Side-chain replacements in a minibinder against a DUF2577 protein

The target was a DUF2577 domain-containing protein from Paenibacillus: MYKQLQKIALGTLDASKPSESIVGQVTGVNPLEITVDQKLVLDADLLLVTERVKRYVVSLTHSHIYKDVTPTETATKTTQTALPDVLVIREGLKMGDAVVLQQMKGGQQFVVVDKLVKP

The starting design was a 77-residue minibinder: SPPYLEAMAKYPPDSKVYQELLLELVEHRARGMPPEEAEKMVDRRRKLIKSGFLKGIPKSMLDKIEAVKEKVLKEKQ

Structure prediction before any mutation:
């Protein structure tokens, strides 16, 4: 009797274990592939990414309207377009990037938490 | 339809429901890709299971996953 209760308690404790952290390398993009232990490949269907590791760009493209005043007339003009290219805030994951992975409860999904860089 | 991985997370990896969902996931993925990609996907998944990296999945699933792949590839011929 008590051994069965002990086994149930240990199973409950095991099921509540925290997630594990793993270091991997990006070995594919679009679709994302991450290799761990130089042999084991996590396909995109096992992976979730944080917003932090996704490419994020913004547009700051604009122009200004101003009045060009001469002695004889006033004209409404537009400045040349400023910042015509997108501003890249984060480039996203690239081939060769080192990443930290967090194994989710149940062991079957992995979160790409962030890139790792050397200081 | 919800992701197979979300449904699988509700069950222990050694449960029959989890194993059935895993086989359905593999079948679904294999149907949606070219044969060469399906072979690669299955090979990678079997390596993860065989190594123990995906903990708790019985080794008997290795043959079942291979059989699902072979079934799908025959249908594409």
């Amino acid at each position: 009797m008590y051994k069965q209760l002990q086994k149930i308690a240990l199973g409950t404790l095991d099921a509540s274990k925290p997630s594990e952290s793993i270091v991997g390398q990006v070995t594919g993009v679009n679709p994302l592939e991450i290799t761990v232990d130089q042999k084991l490949v996590l396909d995109a269907d096992l992976l979730l990414v944080t917003e932090r590791v996704k490419r994020y760009v913004v547009s700051l493209t604009h122009s200004h309207i101003y009045k060009d005043v001469t002695p004889t007339e006033t004209a409404t003009k537009t400045t040349q377009t400023a910042l015509p290219d997108v501003l890249v805030i984060r480039e996203g994951l690239k081939m060769g990037d080192a990443v930290v992975l967090q194994q989710m409860k149940g062991g079957q999904q992995f979160v790409v938490v962030d890139k790792l860089v050397k200081p | 339809s919800p992701p197979y991985l979300e449904a699988m997370a509700k069950y222990p990896p050694d449960s029959k429901v989890y194993q059935e969902l895993l086989l359905e996931l593999v079948e679904h993925r294999a149907r949606g890709m070219p044969p060469e990609e399906a072979e690669k996907m299955v090979d990678r998944r079997r390596k993860l299971i065989k190594s123990g990296f995906l903990k708790g999945i019985p080794k008997s699933m290795l043959d079942k996953i291979e059989a699902v792949k072979e079934k799908v590839l025959k249908e594409k011929q």

All structures and outcomes described here were predicted by computation, and none was tested in an experiment.

The target's site combined a hydrophobic patch (I22, V36, L40, V41, L42, L46 and F110), acidic residues (E33, D37, D43 and D45) and a polar loop running from K105 to Q109. At the start, binder F53 reached from a loop onto target I22, V36, L40, L42 and F110, while binder L48, S51 and L54 lay against target L42, L40 and F110, respectively. Binder R29 and R45 formed salt bridges with target D45, and binder R44 formed one with target E33. Binder L5 touched target D45, and binder Y18 hydrogen-bonded to target Q108. Each mutant was made from, and compared with, the working design, meaning the best one so far.

The first mutant was R44Y; relative to the starting design, predicted binding deteriorated sharply. In the binder's third helix, arginine had paired with target E33 and rested on target V41. The mutant could not be placed reliably on the target, so its contacts were unknown. A bulky, uncharged ring may have suited this acidic spot poorly. R44 stayed.

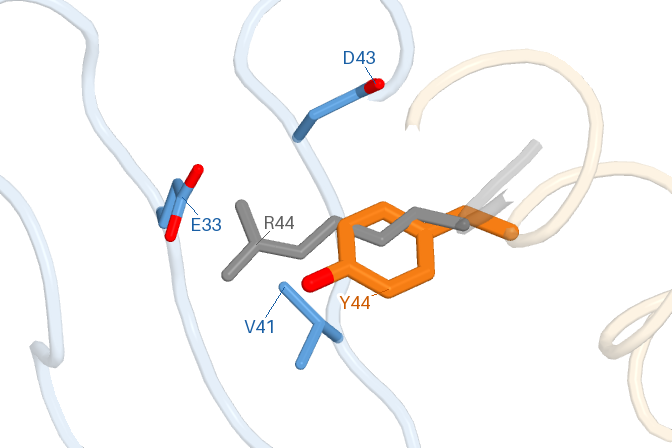
R44Y with target E33, V41 and D43, showing the old side chain in gray, the new one in orange and target residues in blue. Each close-up shows one of several predicted models, with close polar atoms joined by dashes; some don't hold up in repeat predictions, and the text doesn't count them.

Against the target, E37R made for a better predicted binder. Neither side chain at this third-helix position held a lasting contact with the target. Elsewhere, binder Y18 and R29 gained hydrogen bonds to the backbone of target G106 and D45, respectively, and packing against target Q108 was gained by binder L5 and lost by Y18. Swapping a negative charge for a positive one plausibly helped at a distance, given the acidic site. This mutant became the working design.

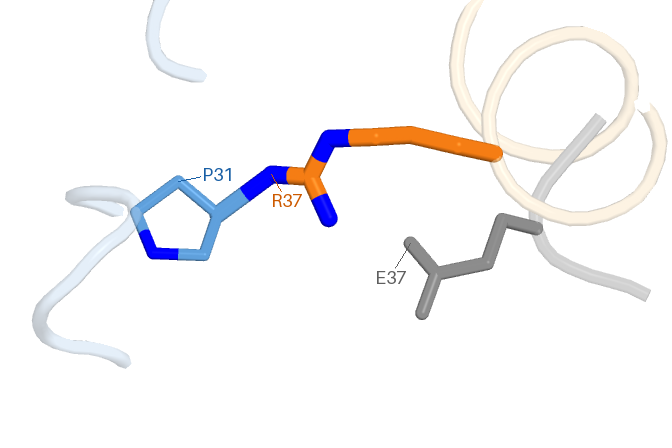
E37R with target P31.

Mutant S51A brought a loss of predicted affinity. Alanine, in the third helix, lay against target L40 just as serine had, although binder L5 slipped off target Q108. The local contacts did not explain why removing the hydroxyl mattered. Serine was retained.

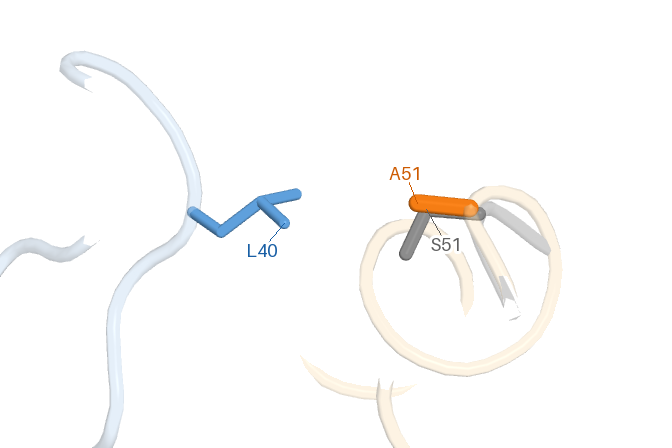
S51A with target L40.

Next came L54T; relative to the working design, modelled binding deteriorated. Leucine in this binder loop had rested on target F110, whereas threonine only grazed target Q103, G107 and Q108. Binder L5 also left target Q108. The shorter, more polar side chain probably could not reach far enough to pack well, and the replacement was dropped.

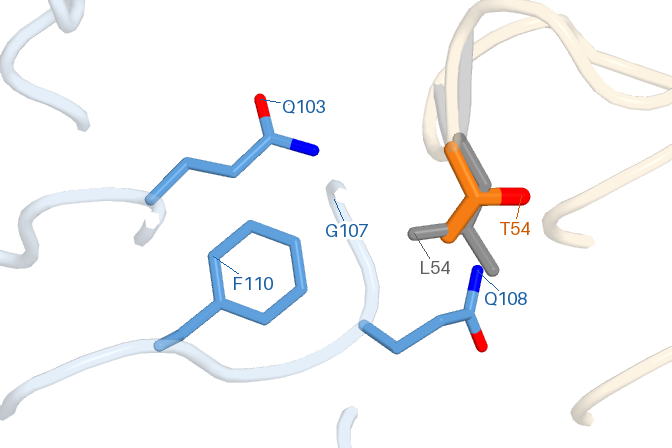
L54T with target Q103, G107, Q108 and F110.

L5Q, in the first helix, made for a worse predicted binder. Leucine had lain against target Q108 and Q109, while glutamine instead hydrogen-bonded to the backbone of target D45. Binder S1 also gained a hydrogen bond to D45, but binder R29 lost its bond to that residue's backbone. The new polar contacts apparently did not repay what was given up, so L5 stayed.

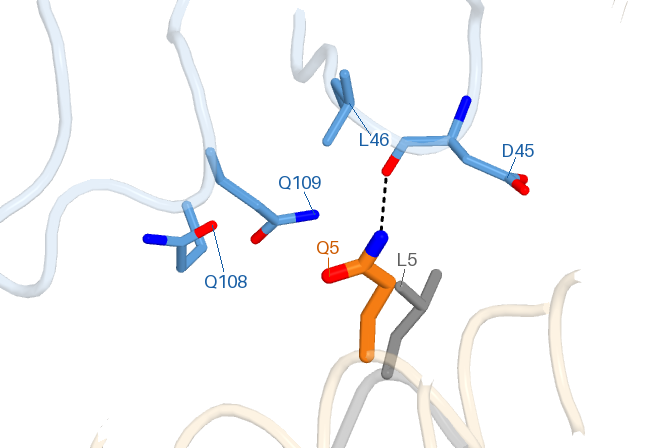
L5Q with target D45, L46, Q108 and Q109, the old binder overlaid on the new pose.

Mutant R44E showed a predicted affinity loss. Glutamate still touched target V41 but could not pair with target E33. Binder R29 and R45 gained salt bridges to target D43, while binder L5 and M8 came away from target Q108. Binder Y18 gained packing on Q108 but lost its bond to target G106. A negative charge near target E33 and D43 was probably repelled, and the working design was left as it was.

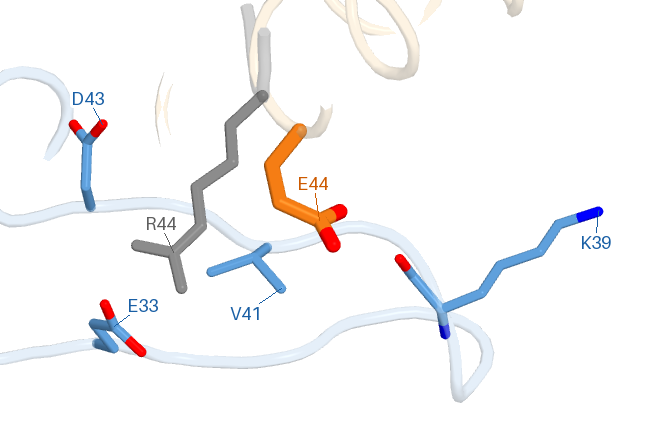
R44E with target E33, K39, V41 and D43.

With L5W, computed binding deteriorated relative to the working design. Tryptophan kept leucine's contact with target Q109 but not the one with Q108, and binder R29 lost its hydrogen bond to the backbone of target D45. The large ring may have fitted the target loop less closely, a reminder that more hydrophobic surface need not mean better packing. Leucine was kept.

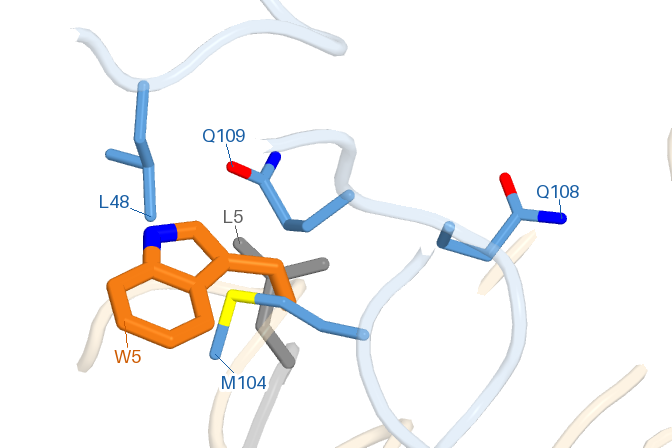
Binder replacement L5W with target L48, M104, Q108 and Q109.

Against the target, R37S made for a worse binder in the predictions. Serine, like arginine, had no persistent partner on the target, but the bond from binder R29 to the backbone of target D45 disappeared. The result was consistent with a long-range benefit from positive charge, and R37 remained.

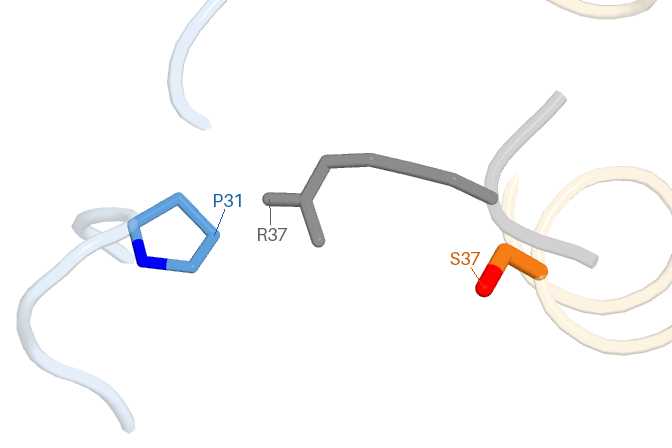
R37S with target P31.

Mutant R37L gave a loss of predicted affinity. Leucine made no stable target contact either, and binder L5 lost its packing on target Q108. Since leucine generally favors helices, helix preference alone seemed an unlikely explanation for arginine's advantage. The replacement was set aside.

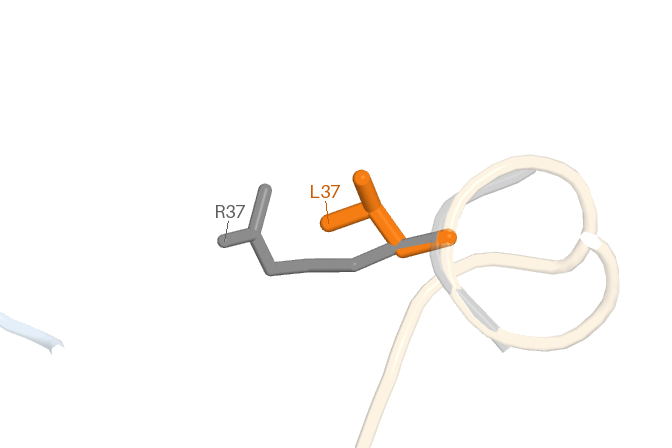
R37L, with the old binder overlaid on the new pose and no target residue near enough to draw.

The next mutant was R45N; predicted binding deteriorated. In the working design, this third-helix arginine lay against target L46 and hydrogen-bonded to target Q108, whereas asparagine merely brushed Q108. Binder Y18 lost its own bond to Q108, and binder R29 lost its packing and backbone bond at target D45. New contacts formed from binder R44, L48 and F53 to target D45, F110 and Q103, respectively, but apparently did not compensate. Asparagine was probably too short for the position, and R45 stayed.

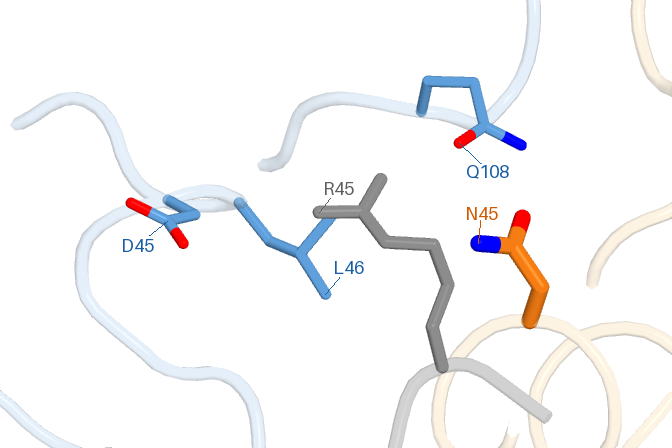
R45N with target D45, L46 and Q108.

R44F made for a worse predicted binder. Phenylalanine preserved the packing against target V41 but gave up the salt bridge to target E33, with no changes elsewhere. A ring offering no polar interaction in return seemed a poor match for these acidic surroundings, and it was not carried forward.

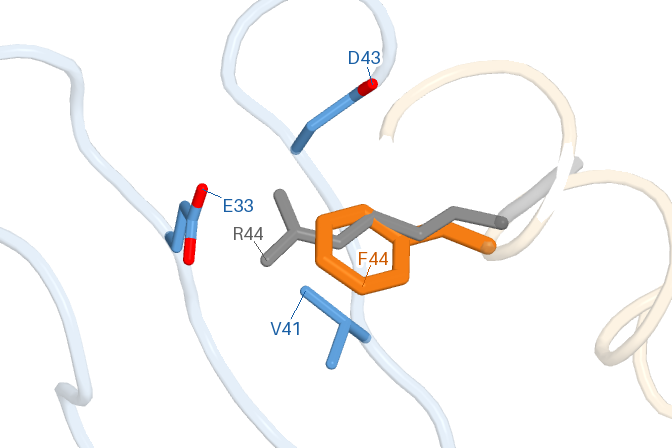
R44F with target E33, V41 and D43.

Mutant L48I produced a large loss of predicted affinity. From the binder's third helix, leucine had spanned target L40 and L42. Isoleucine reached only L42, and binder L5 lost contact with target Q108. The two side chains are isomers, but isoleucine branches closer to the backbone, so shape was the likely cause, although the contact changes looked modest for so large an effect. Leucine was retained.

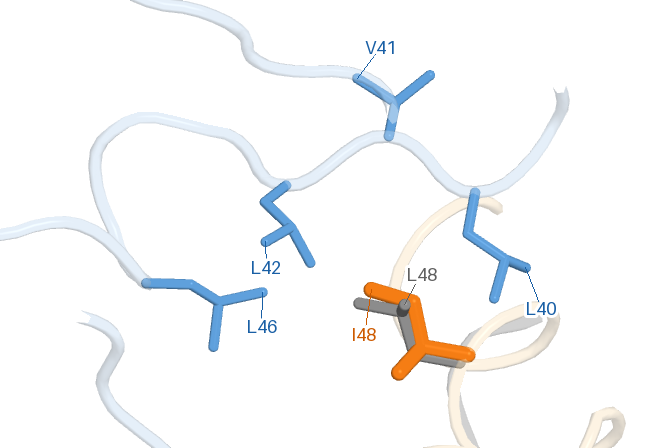
Binder replacement L48I with target L40, V41, L42 and L46.

With R37H, modelled binding deteriorated relative to the working design. Position 37 still had no regular partner on the target. Binder Y18 gained packing on target Q108 as binder L5 lost it, and binder R29 lost its bond to the backbone of target D45. Histidine is mostly uncharged at neutral pH, so this too fitted a role for positive charge. R37 was kept.

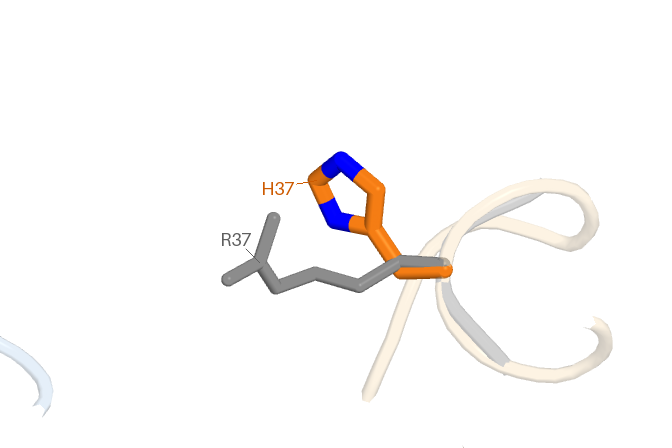
R37H, with the old binder overlaid on the new pose and no target residue within drawing range.

Against the target, L54M made for a better predicted binder. Where leucine had touched target F110, methionine settled against target L46 and Q108. Its longer, flexible, nonpolar side chain probably found a more comfortable fit, in keeping with the idea that threonine had lacked reach. M54 joined R37 in the working design.

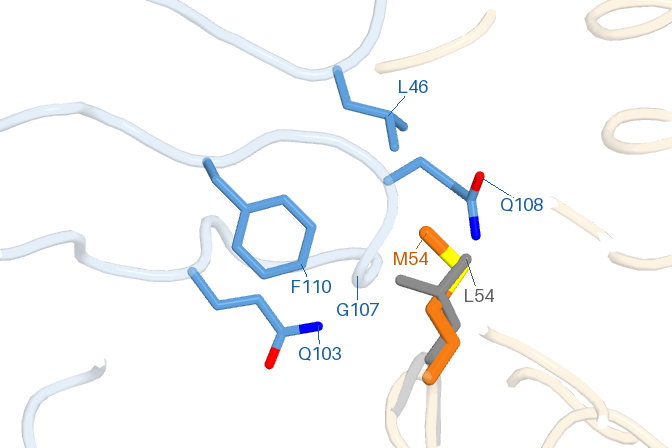
L54M with target L46, Q103, G107, Q108 and F110.

Mutant F53Y led to a predicted affinity loss. Tyrosine kept phenylalanine's contacts with target I22, V36, L40 and F110. It added packing and a hydrogen bond to target D37, plus a bond from its backbone to target Q103, while binder R44 gained a salt bridge to target D43. These gains did not explain the outcome. Possibly the cost of stripping water from the hydroxyl and the aspartate outweighed them. F53 stayed.

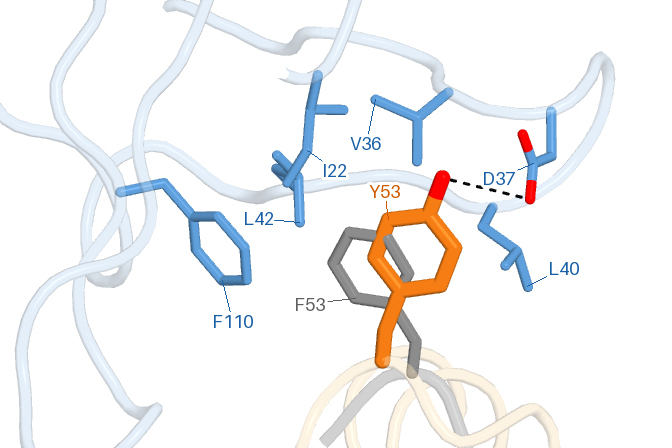
F53Y with target I22, V36, D37, L40, L42 and F110.

Then came R44H; relative to the working design, predicted binding improved. Histidine gave up the salt bridge to target E33 but stayed against target V41, and it both touched and hydrogen-bonded to target D43. Binder R45 lost its hydrogen bond to target Q108. The compact ring probably helped by combining packing with a well-placed polar contact, which phenylalanine and glutamate had not done and the larger tyrosine may have been unable to do. H44 was carried forward.

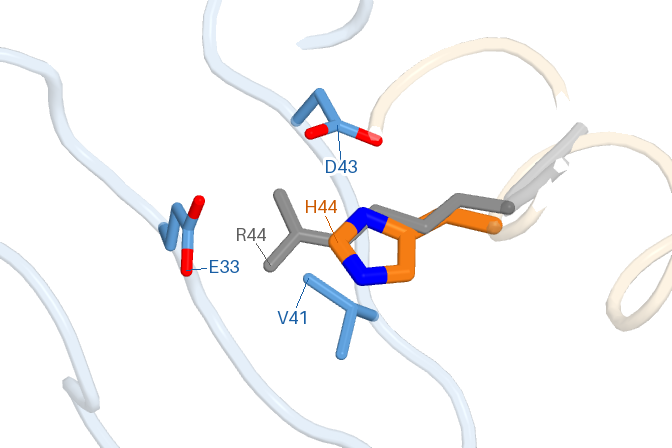
R44H with target E33, V41 and D43.

The best design overall carried E37R, R44H and L54M. It had a confidently modelled interface and was predicted to bind far better than the start. Its sequence was: SPPYLEAMAKYPPDSKVYQELLLELVEHRARGMPPERAEKMVDHRRKLIKSGFMKGIPKSMLDKIEAVKEKVLKEKQ

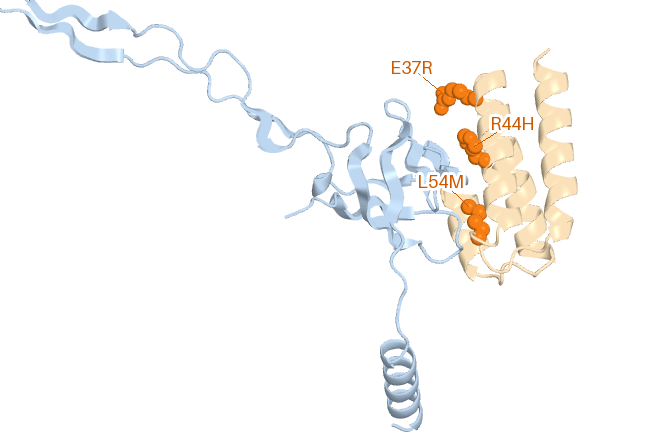
The whole final complex, with the target in pale blue, the binder in pale orange and the side chains that differ from the start as orange spheres.

On the target's hydrophobic patch, the predictions favored closely fitted nonpolar side chains: phenylalanine at binder position 53 against target I22, V36, L40 and F110, leucine at 48 across target L40 and L42, and methionine at 54 against target L46 and Q108. Beside target L40, serine was preferred to alanine at binder position 51. Along the target's polar loop, leucine was favored at binder position 5, accompanied by binder M8, A9, Y18 and L22, which were never varied.

Toward the acidic residues, the predictions favored hydrogen-bond donors and positive charge: histidine at binder position 44 for target D43, arginine at 45 alongside the unvaried R29 for target D45, and arginine at 37 despite its lack of a steady contact. They argued against branching near the backbone at binder positions 48 and 54, a hydroxyl on the ring at 53, glutamine or tryptophan at 5, an acid or a large aromatic at 44, a short amide at 45, and giving up the positive charge at 37.